Designing a nanobody against a cupin domain

The target was a cupin type-2 domain-containing protein from an unclassified member of Candidatus Rokubacteria.

Target sequence: MKGVDIKVMSTIELAPDMPGHQLRIRTITFEPGGKVGVHSHKDRPAFAYIREGMLTELRDGGYVKQYKPGDVLTESRDVTHSAENRGKSKLVIVGVDVIKKP

The binder was a 123-residue nanobody (VHH), numbered sequentially rather than by an antibody scheme.

Starting design: QVQLQESGGGLVQAGSSLRLACAATGSSISNKAVGWYRQAPGKQRGMVAIIAFEGGTLYADSVKGRFTISRDNAKNTVYLQMNSLKPEDTATYYCHADNSDTNIIYEKDEEYWGQGTQVTVSS

Predicted starting complex, target first:
């Protein structure tokens, strides 16, 4: 990860229905040129709402997609991807995910 | 600190196979995304294949179906099996590792590159 700041805003415990899991909301800020390397959502289904700036998403097979403010990435369990800010201003994302916690 | 060492390159005929290895020393790479990039003379370095620490993979469109990336965490090593090689696959192949787990707040941005291994495919 390079040029990326992550702040956890809040969590909701999902016990007893999903023991050991939480619903989490985060702010994720990418400086210009900031990037998150390749990762999988297999165990962490998520949504990413673009609040500010432009996100470039990369998936298997040369897939490239741009997202603008108001757009949502659906990061279902079959998604493996990377994300970057190719723009000249900061990118701000609101991320919501289900995580397994110790 | 991680040091990455590539091996397995060489000169082969079109249609042949090679297996590249990226052996890491210093620290474990089991929690990192590890991948292969390639650069031919006069061209930009491009992604070939990446394996996430969770096991998901990405391939460049040009190699999908021919190349397979895998990891052996016990040996701290990532492999690229390259089948049906073409002259267009001729390049220096570089190993890359980085932190990509978005559950973790890293105090430092960390990425590592190997020195490269040459693959030359003759027609």
């Amino acid at each position: 990860m390079k040029g990326v700041d992550i702040k956890v805003m809040s969590t909701i415990e999902l016990a007893p229905d999903m023991p050991g899991h939480q619903l989490r909301i985060r702010t994720i800020t990418f400086e210009p040129g900031g990037k998150v390397g390749v990762h999988s959502h297999k165990d962490r289904p998520a949504f990413a709402y673009i609040r500010e700036g432009m996100l470039t998403e990369l998936r298997d097979g040369g897939y490239v997609k741009q997202y603008k403010p108001g757009d949502v990435l659906t990061e279902s369990r079959d998604v493996t991807h990377s994300a970057e800010n190719r723009g000249k201003s900061k990118l701000v994302i609101v991320g919501v995910d289900v995580i397994k916690k110790p | 600190q991680v040091q990455l060492q590539e091996s397995g390159g060489g000169l082969v005929q079109a249609g042949s196979s090679l297996r590249l290895a990226c052996a890491a020393t210093g620290s474990s790479i089991s929690n990192k995304a590890v991948g292969w990039y390639r650069q031919a003379p006069g061209k930009q370095r491009g992604m070939v294949a990446i394996i996430a620490f969770e096991g998901g993979t990405l391939y460049a469109d040009s190699v999908k179906g021919r190349f397979t990336i895998s990891r052996d965490n016990a040996k701290n090593t990532v492999y690229l099996q390259m089948n049906s090689l073409k002259p267009e696959d001729t390049a220096t192949y570089y190993c890359h590792a980085d932190n990509s787990d978005t559950n973790i707040i890293y105090e430092k941005d960390e990425e590592y590159w190997g020195q490269g291994t040459q693959v030359t495919v003759s027609s």

The site included the target's N-terminal residues, strand residues Arg24 and Arg26, the stretch from Val36 to Ser40, and nearby Arg44, Leu58 to Gly62, and Thr80 to Ser82. The starting binder met it mainly through CDR2 and CDR3. All structures and effects below came from computer predictions, not measurements.

Each candidate was made from the working design, the best one up to that point, and compared with it. Residues belong to the binder unless marked as the target's.

1. Binding by the variant with Ala52 to Leu and Tyr59 to Phe was predicted to trail the working design by far. In CDR2, Ala52 had rested against target Val38 and His39, while the Tyr59 backbone had hydrogen-bonded to target Asp60 and Gly61. No reliable arrangement of the complex emerged. Phenylalanine can make the same backbone bonds, so crowding by leucine was the likelier cause.

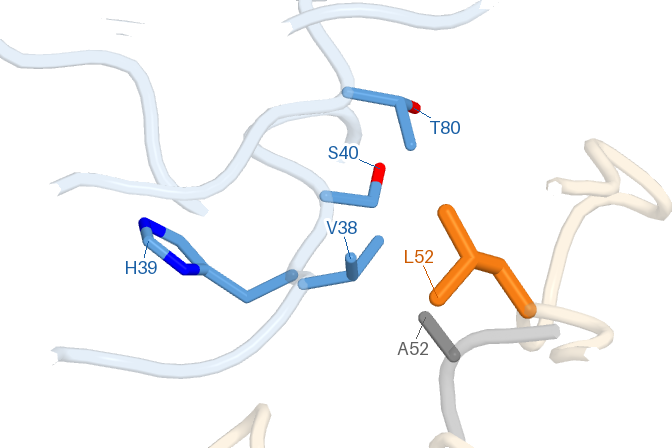
Ala52 to Leu near target Val38, His39, Ser40 and Thr80, with the old side chain gray, the new one orange and target residues blue. Throughout, dashed lines are the polar contacts of just the one model drawn; only those that persist from model to model count as bonds in the text.

2. Edited by Leu58 to Met and Thr102 to Pro, the binder was expected to bind more strongly. In CDR2, Met58 kept leucine's contacts with target Val38, Arg59 and Asp60 and also reached target Leu58 and His81, plausibly because it is longer and more flexible. In CDR3, Pro102 kept the backbone bond to target Arg26, gave up threonine's contacts with target Val36 and Arg44, and settled against target His39. Neither mutation could be credited alone, and both entered the working design.

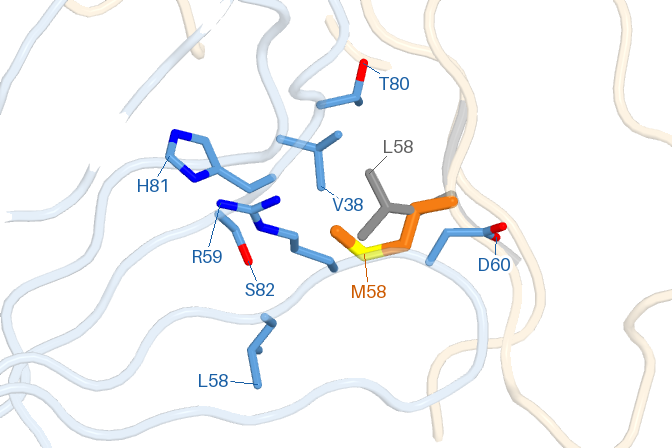
Leu58 to Met among target Val38, Leu58, Arg59, Asp60 and His81.

3. The pairing of Tyr59 to Asp with Asp101 to Tyr had an unfavorable predicted effect on binding. Asp59 preserved the backbone bonds but brought a negative charge close to target Asp60, suggesting repulsion. Tyr101 in CDR3 only grazed target Met1 and His39. Despite some gains elsewhere in CDR3, Met58 lost target His81, and framework Lys64 no longer lay against target Asp60.

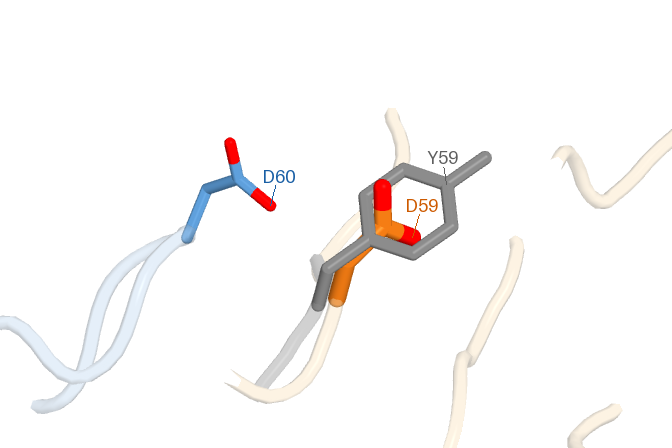
Tyr59 to Asp beside target Asp60.

4. With Ala52 to Tyr and Glu54 to Thr, predicted binding fell far behind that of the working design. The complex could not be modelled with confidence. Glu54 in CDR2 had contacted target His39 and hydrogen-bonded to the backbone of target Ser40. Threonine may have been too short for that job, or tyrosine too large for alanine's place.

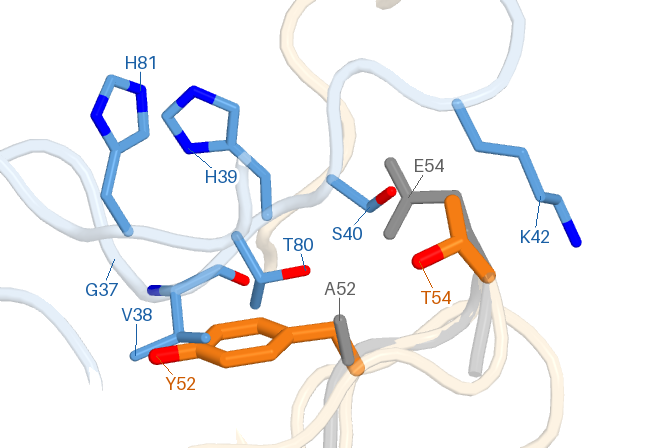
Glu54 to Thr and Ala52 to Tyr, laid onto the earlier design's pose, near target Val38, His39, Ser40 and Lys42.

5. Given Met58 to His and Tyr59 to Asn, the binder was expected to bind much less strongly. Its placement became uncertain, leaving no new contacts to interpret. A rigid, polar imidazole probably substituted poorly for the flexible methionine lying between target Val38 and His81, though asparagine may have contributed.

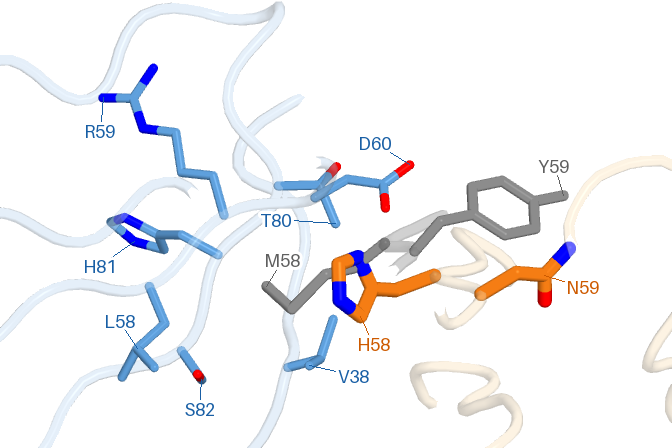
Met58 to His and Tyr59 to Asn near target Val38, Arg59, Asp60 and His81.

6. The single mutation Ala33 to Leu was strongly unfavorable for predicted binding. Alanine, in CDR1, had only brushed target Val38, whereas leucine pressed against both it and target Gly37. Meanwhile, Ser100 in CDR3 lost its contact with target Gly37 and its hydrogen bond to the backbone of target Val38. The added bulk apparently displaced a useful neighbor.

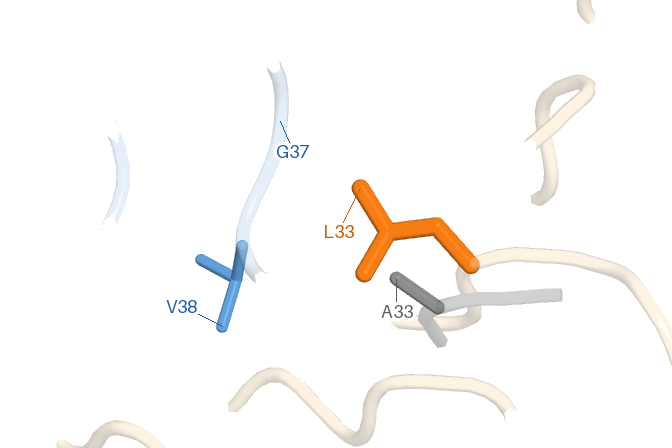
Ala33 to Leu beside target Gly37 and Val38.

7. Binding by the variant with Gly56 to Glu and Met58 to Phe was computed to lag far behind the working design. No dependable binding geometry was found. Gly56 in CDR2 had skimmed target Thr80, perhaps with little room for a side chain. Phenylalanine kept position 58 hydrophobic, but its broad ring may not have fitted methionine's space.

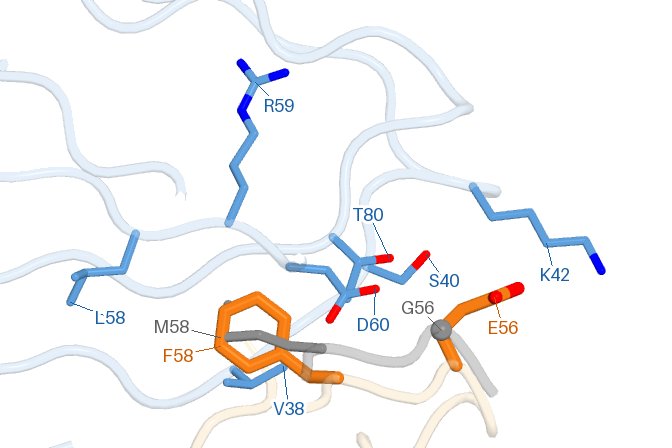
Met58 to Phe and Gly56 to Glu near target Val38, Ser40, Asp60 and Thr80.

8. Carrying Ala52 to Leu and Met58 to Asn, the binder was predicted to bind far more weakly. It again lacked a trustworthy position on the target. Both original side chains had touched target Val38, so this candidate plausibly crowded that residue at one point while withdrawing nonpolar contact at another.

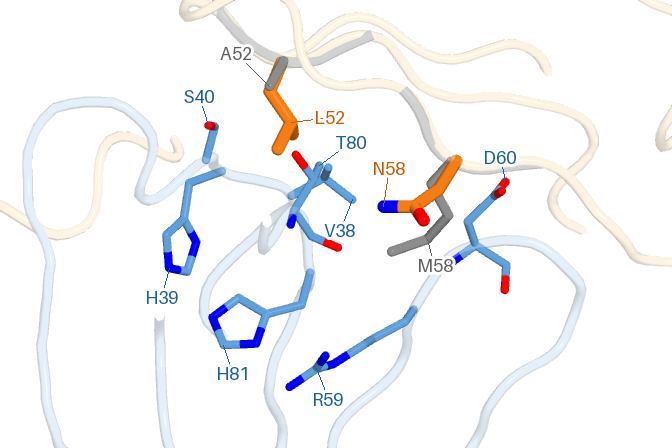
Met58 to Asn and Ala52 to Leu, laid onto the earlier design's pose, near target Val38, His39, Asp60 and His81.

9. Together, Thr57 to Val and Asp109 to Asn had an unfavorable computed effect on binding. Val57 in CDR2 kept a faint contact with target Thr80 but none with target Asp60. In CDR3, Asp109 had lain against target Met1 and Lys2; asparagine kept only the lysine and hydrogen-bonded to its backbone. The Glu54 backbone also lost its bond to target Lys42, and Met58 lost target His81. These scattered losses may have outweighed the gains.

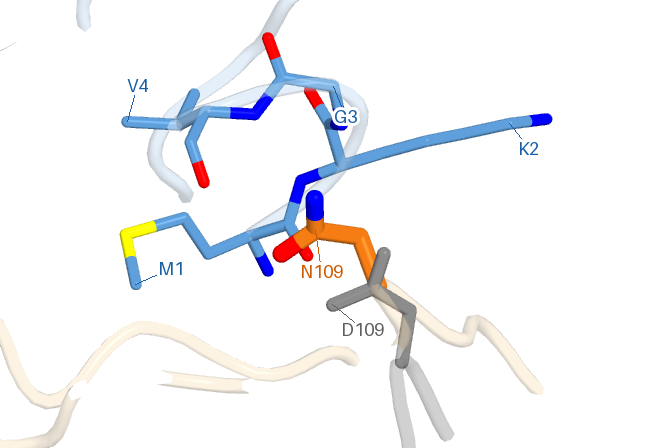
Asp109 to Asn beside target Met1, Lys2, Gly3 and Val4.

10. With Tyr59 to Phe and Ser100 to Leu, predicted binding resembled that of the working design. Phe59 retained both backbone bonds, supporting the suspicion that Leu52 had been the problem in candidate 1. Leu100 traded serine's hydrogen bond for wider contact with target Met1, Val36, Gly37 and His39. Ile105 reached target Val8, but Asn99 lost its backbone bond to target Met1, and Glu54 and Pro102 left target His39. The exchanges seemed to cancel, and neither mutation was kept.

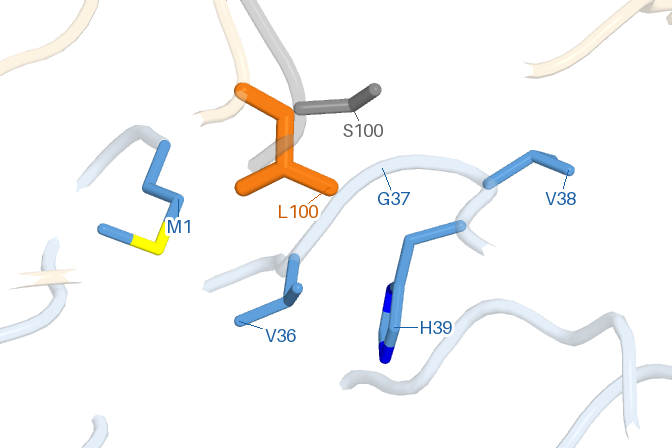
Ser100 to Leu among target Met1, Val36, Gly37, Val38 and His39.

11. Edited by Ile50 to Phe and Glu54 to Leu, the binder was expected to bind less strongly. Phe50 in CDR2 met target Val38, just as isoleucine had. Leu54 moved from target His39 and Ser40 to target Lys42 and Asp43, and glutamate's hydrogen bonds disappeared. A nonpolar side chain probably suited this polar loop poorly, although Met58 and Ile105 also lost contacts.

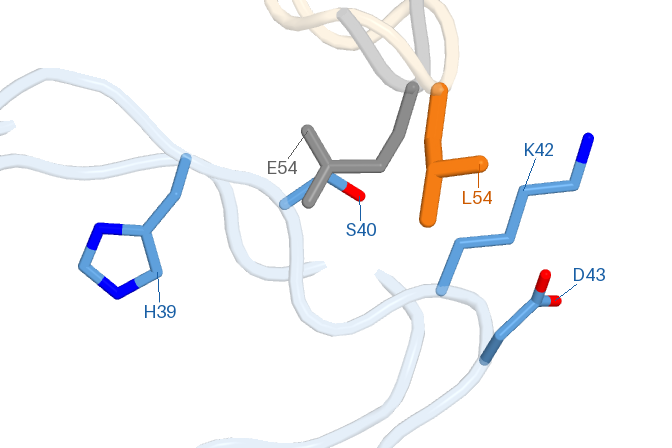
Glu54 to Leu near target His39, Ser40, Lys42 and Asp43.

12. Gly56 to Ser, on its own, was very unfavorable for predicted binding. Serine made firmer contact with target Thr80, but Ala52 lost target His39 and the Glu54 backbone lost its bond to target Lys42. Even a small side chain appeared to shift CDR2, suggesting that the loop needed glycine's compactness or backbone freedom.

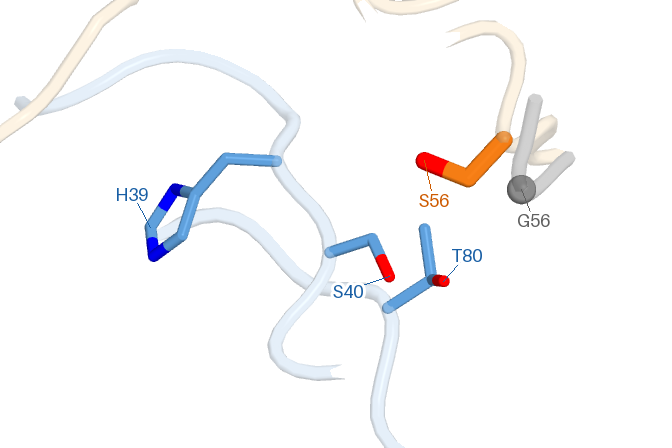
Gly56 to Ser near target His39, Ser40 and Thr80.

13. Binding by the variant with Met58 to Glu and Asp98 to Thr was predicted to fall far short of the working design. The model could not place it reliably. Asp98 in CDR3 had made only slight contact with target Gly37. Glu58 was the more obvious suspect, since it would put a negative charge near hydrophobic target Val38 and acidic target Asp60.

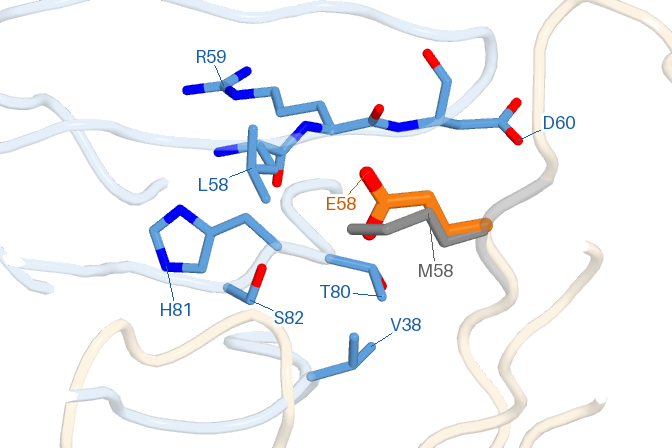
Met58 to Glu, laid onto the earlier design's pose, near target Val38, Arg59, Asp60 and His81.

14. Given Tyr59 to Leu and Asp109 to Tyr, the binder was predicted to bind more strongly. Leu59 maintained the backbone bonds to target Asp60 and Gly61. Tyr109 lay against target Met1 and Lys2 as aspartate had, perhaps offering their long side chains a broader surface. Ser100 exchanged its bond to target Val38 for a backbone bond to target Gly37 and reached target Met1, while Asp101 gained target His39 as Glu54 left it. Both mutations joined the working design, their separate shares unknown.

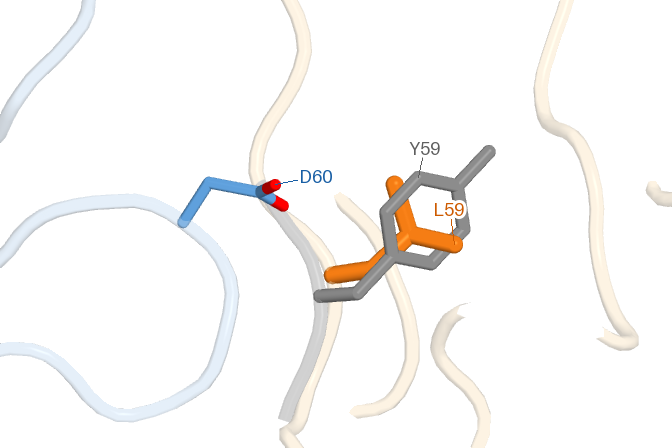
Tyr59 to Leu beside target Asp60.

15. The combination of Glu54 to Asp and Asn103 to Asp was strongly unfavorable for modelled binding. The shorter Asp54 hydrogen-bonded to target Ser40 but lost glutamate's bonds to the target backbone. In CDR3, Asn103 had hydrogen-bonded to target Arg24 and touched target Arg44. Asp103 formed a salt bridge with that Arg24 but also approached target Asp97, a like charge that may have offset it. Ser100 and Asp101 lost their recent gains at target Gly37 and His39.

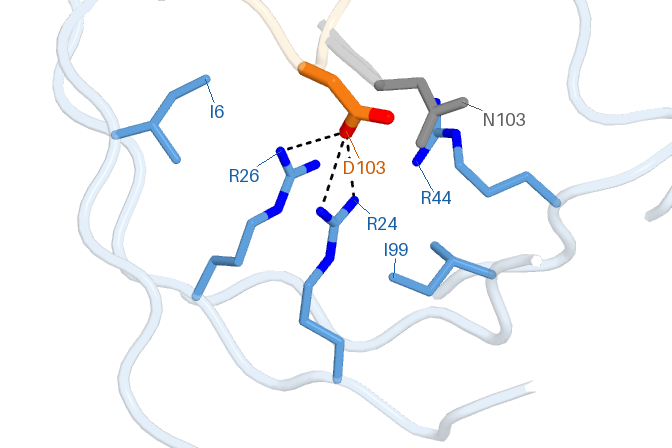
Asn103 to Asp near target Ile6, Arg24, Arg26, Arg44 and Ile99.

16. With Gly56 to Asn and Met58 to Gln, predicted binding trailed the working design by a wide margin. No credible complex was obtained. Glutamine approximates methionine's length but has a polar tip, which may have mattered. However, replacing Gly56 had already been very costly by itself and could have explained the result.

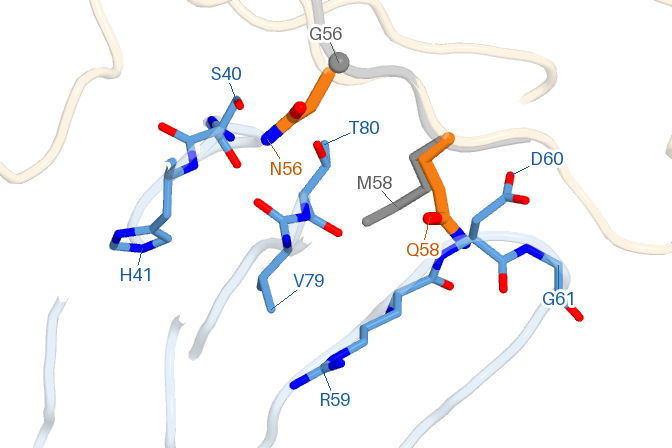
Met58 to Gln and Gly56 to Asn, laid onto the earlier design's pose, near target Ser40, Arg59, Asp60 and Thr80.

17. Edited by Glu54 to Asp and Glu111 to Asp, the binder was expected to bind much less strongly. Asp54 again kept only a hydrogen bond to target Ser40. Glu111 in CDR3 had lightly touched target Lys2, whereas Asp111 held no stable contact. Both charges were conserved, so side-chain reach seemed important, and the parallel with candidate 15 pointed toward position 54.

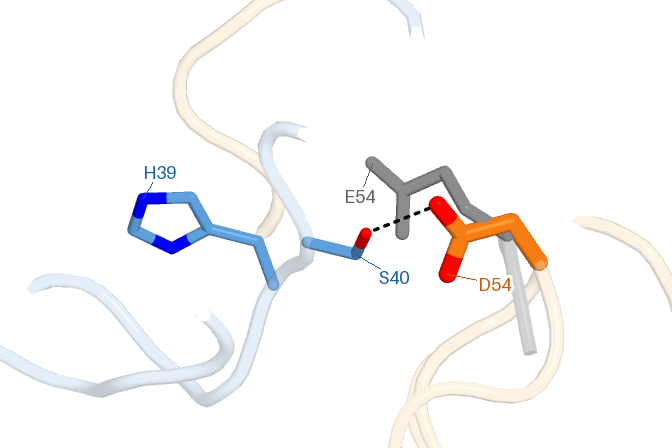
Glu54 to Asp beside target His39 and Ser40.

18. Ile104 to Tyr had a favorable predicted effect on binding. In CDR3, isoleucine had just grazed target Met1, and tyrosine made similarly faint contact with target Met1 and Ile6. These contacts did not explain the gain, which might have come from loop shape. The mutation entered the working design.

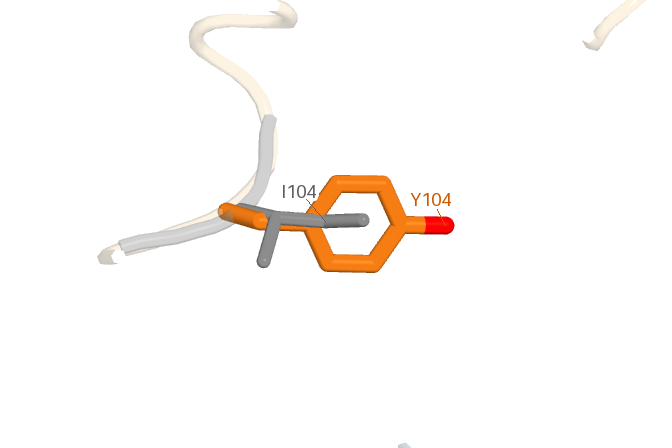
Ile104 to Tyr, with no target residue close enough to be drawn.

19. Binding by the Tyr106 to Ser variant was predicted to trail that of the working design. The CDR3 tyrosine had rested against target Met1, which serine scarcely reached, and Ser100 lost its backbone bond to target Gly37. The ring probably both covered the methionine and helped position the loop.

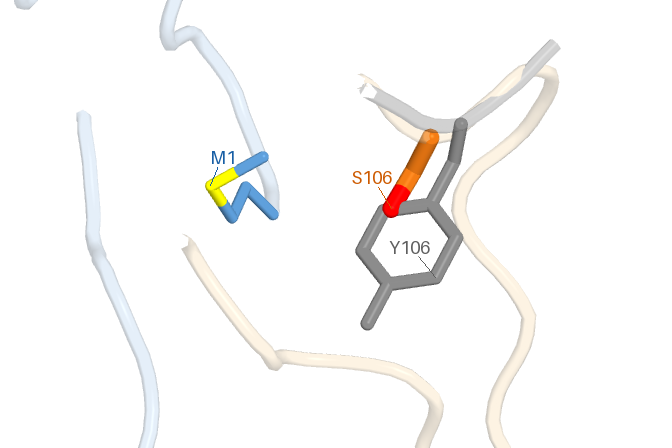
Tyr106 to Ser beside target Met1.

Candidate 18 was the best overall, with a confidently modelled interface and predicted binding far better than the start. It carried Leu58 to Met, Tyr59 to Leu, Thr102 to Pro, Ile104 to Tyr and Asp109 to Tyr.

Final design: QVQLQESGGGLVQAGSSLRLACAATGSSISNKAVGWYRQAPGKQRGMVAIIAFEGGTMLADSVKGRFTISRDNAKNTVYLQMNSLKPEDTATYYCHADNSDPNYIYEKYEEYWGQGTQVTVSS

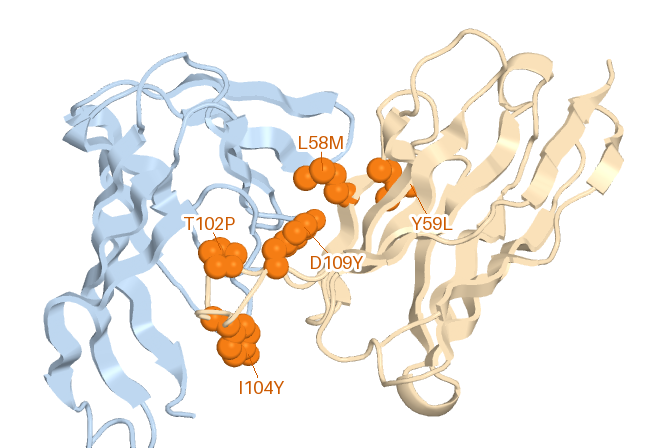
The whole final complex, with the target pale blue, the binder pale orange and side chains that differ from the start as orange spheres.

For this target, the predictions favored a closely fitted CDR2: Ile50, a small Ala52 and a flexible, nonpolar Met58 around target Val38, with a full-length Glu54 reaching the backbone of target Ser40. Position 59 bound target Asp60 and Gly61 through its backbone and accepted hydrophobic side chains, while Lys64 supplied a salt bridge to that aspartate.

In CDR3, they favored Tyr106 and Tyr109 over the target's N-terminus, Glu111 near target Lys2, and Tyr104 at the margin. Ser100 bonded to target Gly37, Pro102 lay against target Val36 and His39, and a neutral Asn103 bonded to target Arg24.

The clearest things to avoid, each tested alone, were added bulk at 33, a side chain at 56 and a small residue in place of Tyr106. Paired mutations also argued, less directly, against enlarging 52, shortening 54, polar or aromatic residues at 58, and negative charge near target Asp60 or Asp97.